Engineer: The binder covers a largely hydrophobic surface on its target's C-terminal helices, plus a neighbouring loop. The target is a Flavobacteriaceae ester cyclase: MKQLQNKEIIKEMYDVILNRKEKDKANKYIDNEYLPKFNDVNKTLFESFPDILFEIEKIYSDNDNIVTFYNWAGTHTSDYRNIAATGKNIKVKGVSVYVLEDGKVINSKAMPDKLMFFQQLGLIPEDLLEKMMKSQ

The starting design is a 66-residue helical minibinder: SEDEIEEDRKYYIKTMVDIMSYLASDVIKDPKDNKKFREKNTKKLKKLNKQELIDILQQLLIKLLQ

Here is the predicted structure of the unmutated complex.
Amino acid sequence: MKQLQNKEIIKEMYDVILNRKEKDKANKYIDNEYLPKFNDVNKTLFESFPDILFEIEKIYSDNDNIVTFYNWAGTHTSDYRNIAATGKNIKVKGVSVYVLEDGKVINSKAMPDKLMFFQQLGLIPEDLLEKMMKSQ
Amino acid sequence: SEDEIEEDRKYYIKTMVDIMSYLASDVIKDPKDNKKFREKNTKKLKKLNKQELIDILQQLLIKLLQ
């Protein structure tokens, strides 16, 4: 019962906050004390990929913990941490863990596939290691 | 061939400078400063041999992916 409610809260948070970006509704899903950190983590990503959309592929619960296996897709249309906008459309997989208390997120940790992200962005060429080994 | 090795070096150096610029984004935010930073590091990396470049690239990748 509690686990099903928490799963629905996280699904709704992905839709309302992450995808529709209705920031004025954030306190329905995220504890006020945690909210500044939650916003800070996502700020740069949303600015650089303003069309970003998240999709939950699988969702699991273990008591007060919710785990999402997700992907997101977006287009790199604004500078991202000294990398000029590339115009590339990218899709990145990841896992996030959410801790809920009284139906609100009080802590979270996102674990995106960083190698996939940087390769699609063009920061790490796919053939880098192959070229290096070939020179031997 | 020597030509293939030289093209690979340019490729590595570009990648490394891109990573350095990304990692420095907390400190170097002005585009003009970033341009100077990229030019300075490109010149430095061009003086290094292959093994030195590989060693630096490995450290850059560790920082990038942690």

Analyst: All structures and binding effects here are predictions, since none of these binders has been made or assayed.

Engineer: Binder I19 rests on target L123, and binder L64 on target F118, L123 and I124. What does I19→V + L64→E do?

Analyst: It is predicted to impair binding, and no reliable pose emerges. Putting a charge against hydrophobic residues may be costly, though the shorter valine could contribute.

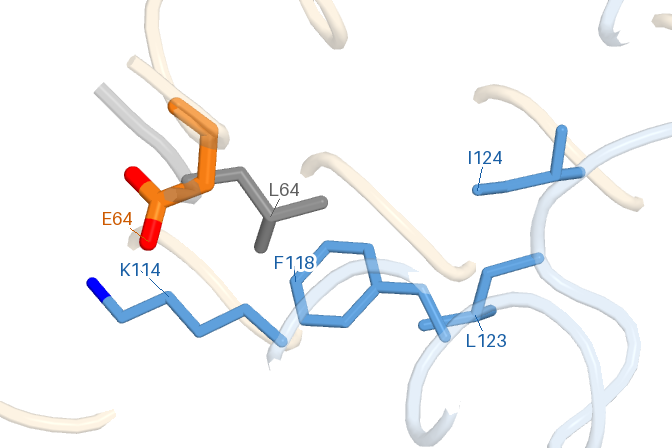
L64→E near target F118, L123 and I124, with the old side chain gray, the new one orange and target residues blue. Throughout, dashed lines are the polar contacts of just the one model drawn; the discussion ignores those that don't recur across predictions.

Engineer: And D18→V, where the helix 1 aspartate grazes target L123?

Analyst: That mutant underperforms in silico. Its placement is uncertain, so contacts offer no explanation.

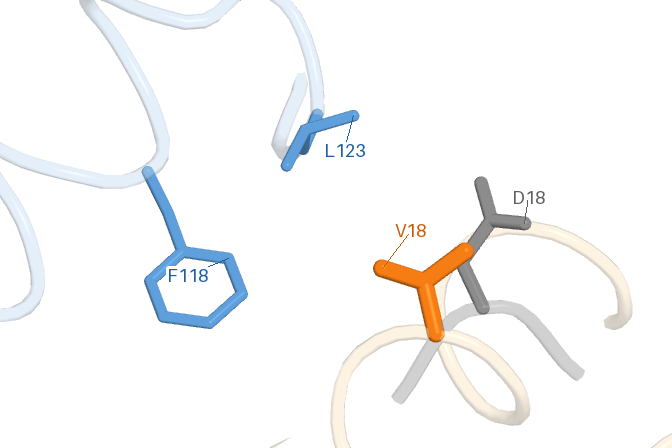
D18→V beside target F118 and L123.

Engineer: Consider Y12→F + L65→S + Q66→L. Y12 lies against target L128, K131 and M132, hydrogen-bonding to the backbone. L65 covers target K114, L115 and F118, and Q66's backbone bonds to K114.

Analyst: This is expected to be a weaker binder. F12 keeps the packing without the hydrogen bonds, while S65 and L66 hardly reach the target. Loosening the binder's C-terminal end is a plausible cause.

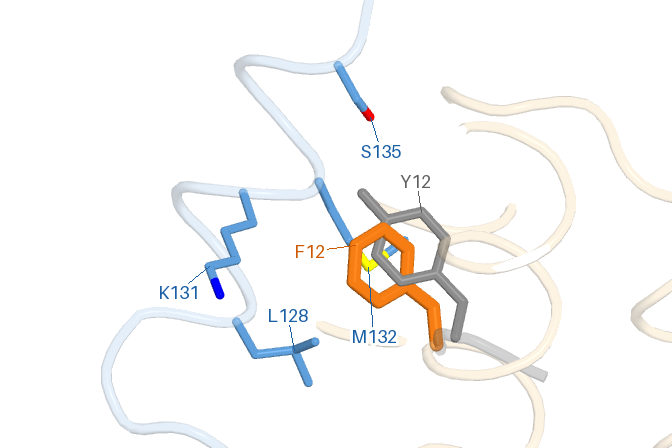
Y12→F among target L128, K131, M132 and S135.

Engineer: S21, in helix 1, hydrogen-bonds through its backbone to target N82. What about S21→A?

Analyst: It is predicted to stabilize the complex and becomes the current lead. The backbone bond stays, and binder Y22 and R38 gain hydrogen bonds to target R81 and N82, respectively. Alanine favors helices, so it may steady this stretch beside the target loop.

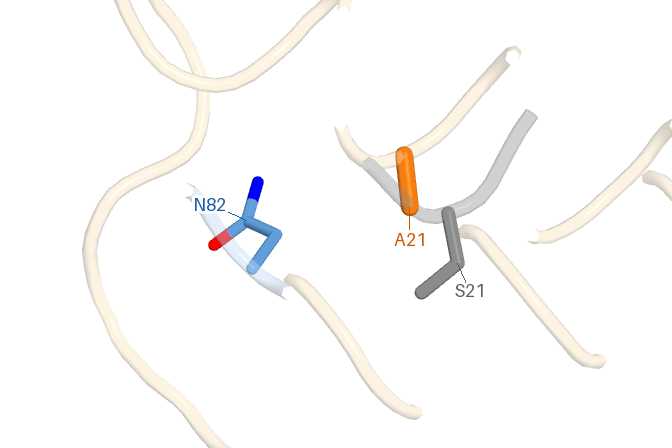
S21→A next to target N82.

Engineer: Take I28→Y + N34→Y + L64→G. Loop residue I28 and helix 2's N34 hydrogen-bond to target N82, while L64 touches target F118.

Analyst: The mutant is predicted to bind far more weakly, with no dependable pose. Two rings might crowd the target loop, and glycine removes a hydrophobic side chain and could fray helix 3.

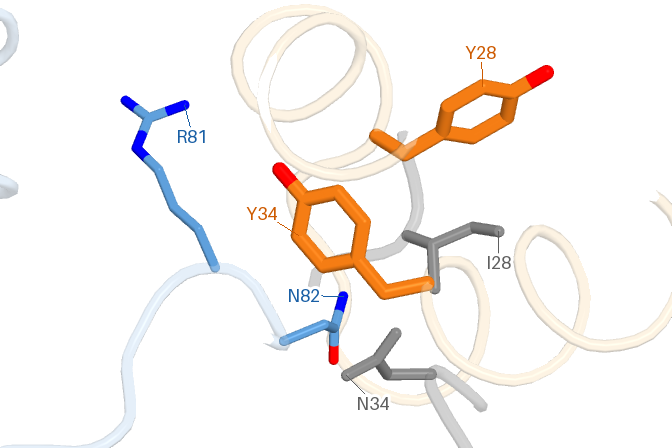
I28→Y + N34→Y around target R81 and N82.

Engineer: What of Y11→D + D18→F? Y11 leans on target P125 and K131, and D18 brushes target I83 and L123.

Analyst: It underperforms badly in silico and cannot be placed confidently. Losing the tyrosine's packing may matter, but the other hydrophobic replacement for D18 also fares poorly, so either substitution could be responsible.

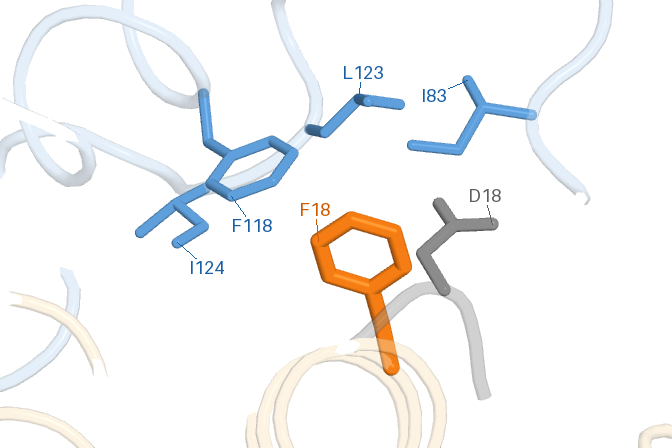
D18→F near target I83, F118, L123 and I124.

Engineer: Binder Y22 hydrogen-bonds to target R81 and nestles against R81, I83 and F118. How does Y22→V fare?

Analyst: It is predicted to bind more tightly and is carried forward. V22 touches those residues plus target L123, and bonds to R81 through its backbone. Binder D18 and I19 also settle against L123, although binder D26 loses its salt bridge to R81. The smaller side chain probably lets helix 1 seat better.

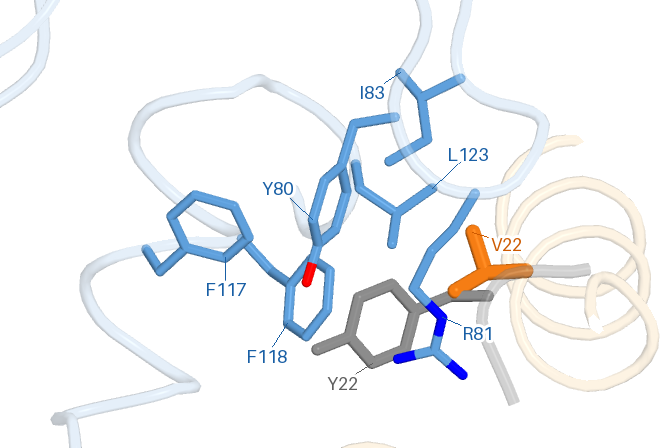
Y22→V among target R81, I83, F118 and L123.

Engineer: And D3→E, early in helix 1, where the aspartate has no lasting target contact?

Analyst: It is predicted to destabilize the complex. E3 has no steady contact either. Elsewhere some contacts form and others go, including binder V22's with target F118, but the cause is unclear.

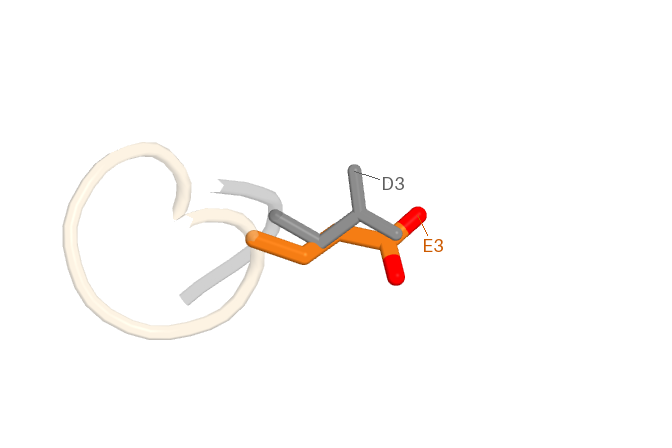
D3→E, with no target residue close enough to draw.

Engineer: Suppose A21→S + V22→Y + I54→V. A21 bonds to target N82, V22 sits among target R81, I83, F118 and L123, and helix 3's I54 skims target M132, S135 and Q136.

Analyst: That is expected to be a weaker binder. S21 keeps the backbone bond, Y22 adds target Y80, and V54 stays peripheral, but binder R38 loses its bond to N82. Undoing two favorable substitutions is the likely cost.

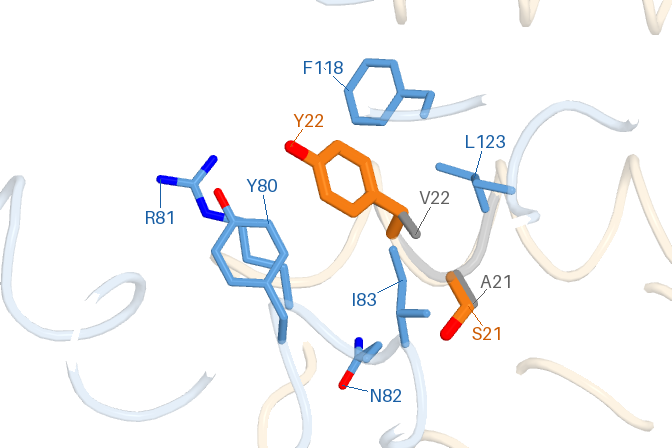
A21→S + V22→Y beside target Y80, R81, N82 and I83.

Engineer: L57, in helix 3, presses against target L128 and M132. What happens with L57→M?

Analyst: It underperforms the current lead in silico. Methionine keeps both partners, but binder Y12 loses a hydrogen bond to target S135, and binder V22 leaves target F118. A more flexible side chain may position the helices less well.

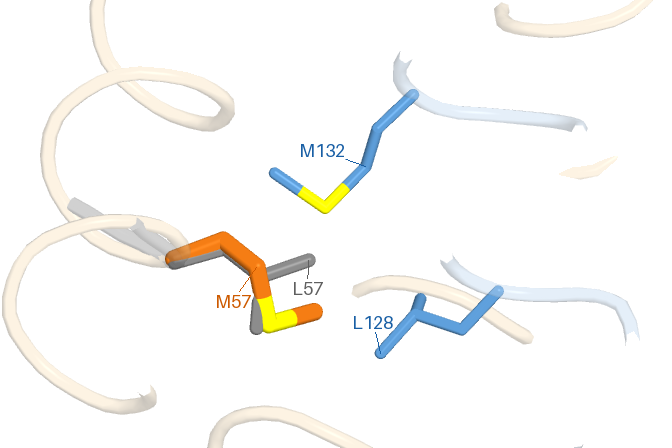
L57→M against target L128 and M132.

Engineer: How about Y12→F + T15→V + D55→S? Y12 touches target L128 and M132 and bonds to S135. T15 only grazes target L123, P125 and L128, and D55 has no steady partner.

Analyst: The combination is predicted to improve binding and becomes the current lead. F12 lies against target L128, K131 and M132, V15 engages P125 and L128, and S55 stays off the interface. Removing hydroxyls probably suits this nonpolar patch, though no single substitution can take the credit.

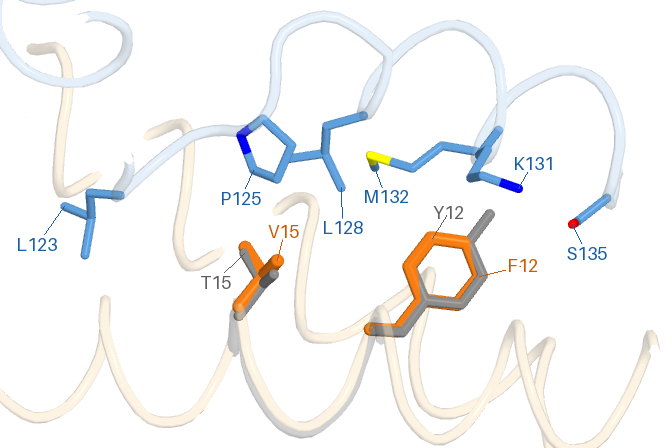
Y12→F + T15→V facing target P125, L128, K131 and M132.

Engineer: And L57→V, replacing that leucine on target L128 and M132?

Analyst: It is predicted to destabilize the complex greatly. Valine retains both and adds target L129, but binder D8 loses its salt bridge to target K131, and binder Y11 loses target D127 and L128. Taken with the methionine result, this suggests leucine's particular shape keeps the interface aligned.

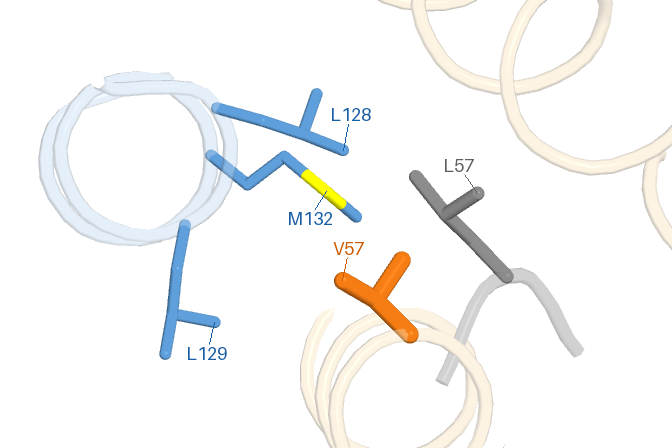
L57→V near target L128, L129 and M132.

Engineer: What about D8→Y, at the helix 1 aspartate paired with target K131?

Analyst: The mutant is expected to be a much weaker binder. Tyrosine rests against the lysine but cannot complement its charge, which may account for the loss.

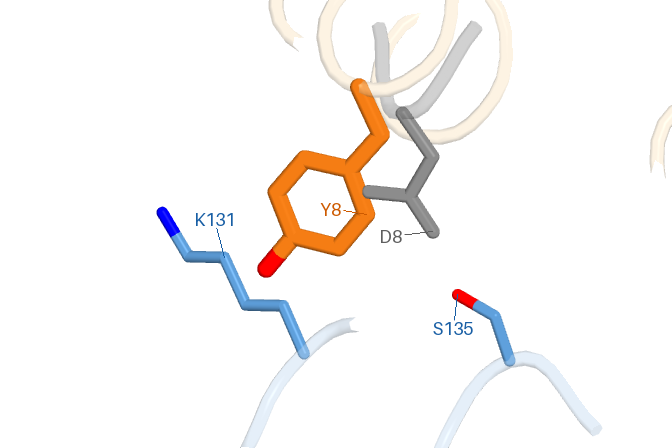
D8→Y beside target K131 and S135.

Engineer: Consider A21→D + V22→S + I54→V. A21 bonds to target N82, V22 contacts target R81, I83 and L123, and I54 now meets target M132, S135 and Q136.

Analyst: It is predicted to impair binding severely, leaving no trustworthy pose. Serine probably offers too little hydrophobic surface, and aspartate may unsettle helix 1, but the effects cannot be separated.

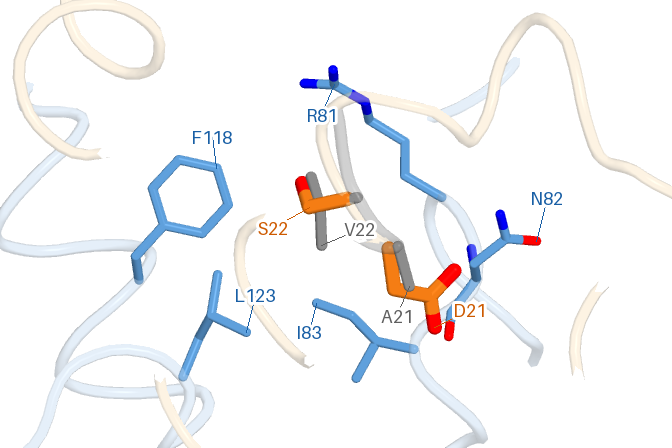
A21→D + V22→S laid onto the earlier design's pose, near target R81, N82, I83 and L123.

Engineer: L65 covers target K114 and L115, and Q66's backbone bonds to K114. What does L65→W + Q66→K do?

Analyst: That mutant is predicted to bind more weakly. W65 keeps the packing and takes over the backbone bond, while K66 scarcely reaches K114. Binder L57 and L61 lose target L128 and I124, respectively, so the bulky ring may displace helix 3.

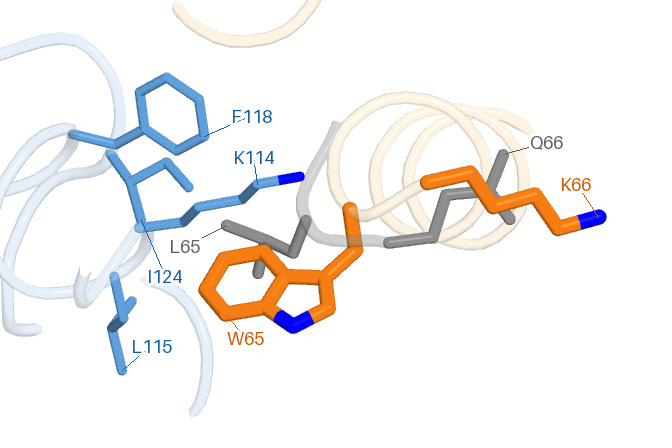
L65→W + Q66→K near target K114, L115, F118 and I124.

Engineer: And I28→V + N34→V? I28's backbone bonds to target N82, and N34 lies against that same residue.

Analyst: The pair outperforms the current lead in silico and is kept. The valines preserve both interactions, while binder I54 leaves target M132 and binder D8 loses its salt bridge, so that bridge seems dispensable here. The contacts do not explain the gain.

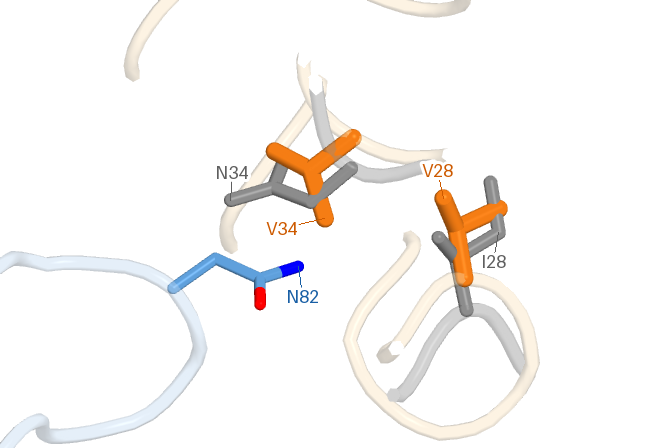
I28→V + N34→V around target N82.

Engineer: V22 touches target R81, I83 and L123. How does V22→I compare?

Analyst: It is predicted to impair binding, even though binder D8 regains its salt bridge. I22 keeps R81 and I83 but trades L123 for target F118, and binder I19 and L64 lose L123 too. The extra carbon may wedge the helices away from that leucine.

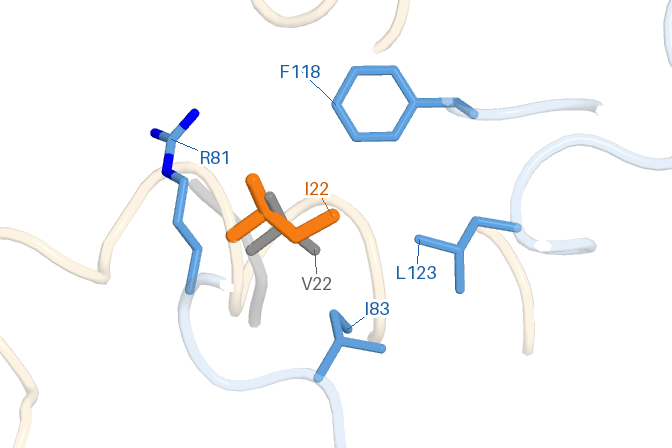
V22→I among target R81, I83, F118 and L123.

Engineer: Which design is best overall?

Analyst: The one carrying Y12→F + T15→V + S21→A + Y22→V + I28→V + N34→V + D55→S. It has a confidently modelled interface and is predicted to bind far more tightly than the start: SEDEIEEDRKYFIKVMVDIMAVLASDVVKDPKDVKKFREKNTKKLKKLNKQELISILQQLLIKLLQ

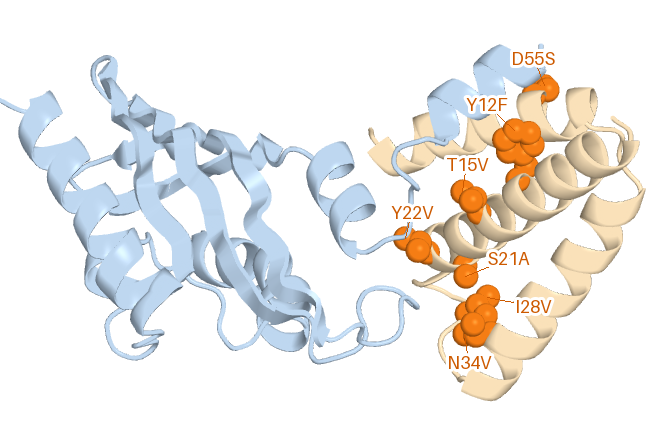
The whole final complex, with the target pale blue, the binder pale orange and side chains that differ from the start as orange spheres.

Engineer: So what does this target want from a binder?

Analyst: The predictions favor closely fitted hydrophobic side chains. Aromatics at binder positions 11 and 12, valine at 15 and leucine at 57 cover the patch around target P125, L128 and M132. Binder I19, L61, L64 and L65 extend that cover over target L115, F118, L123 and I124. Beside the target's R81–I83 loop, they favor backbone hydrogen bonds and compact residues: alanine at binder position 21, valine at 22, and valines together at 28 and 34.

They disfavor tyrosine or isoleucine at 22, methionine or valine at 57, tyrosine at 8 and valine at 18. Replacing binder Y11, L64 or L65 also looks risky, though that evidence comes only from combined substitutions. Fit appears to count for more than added hydrophobic bulk.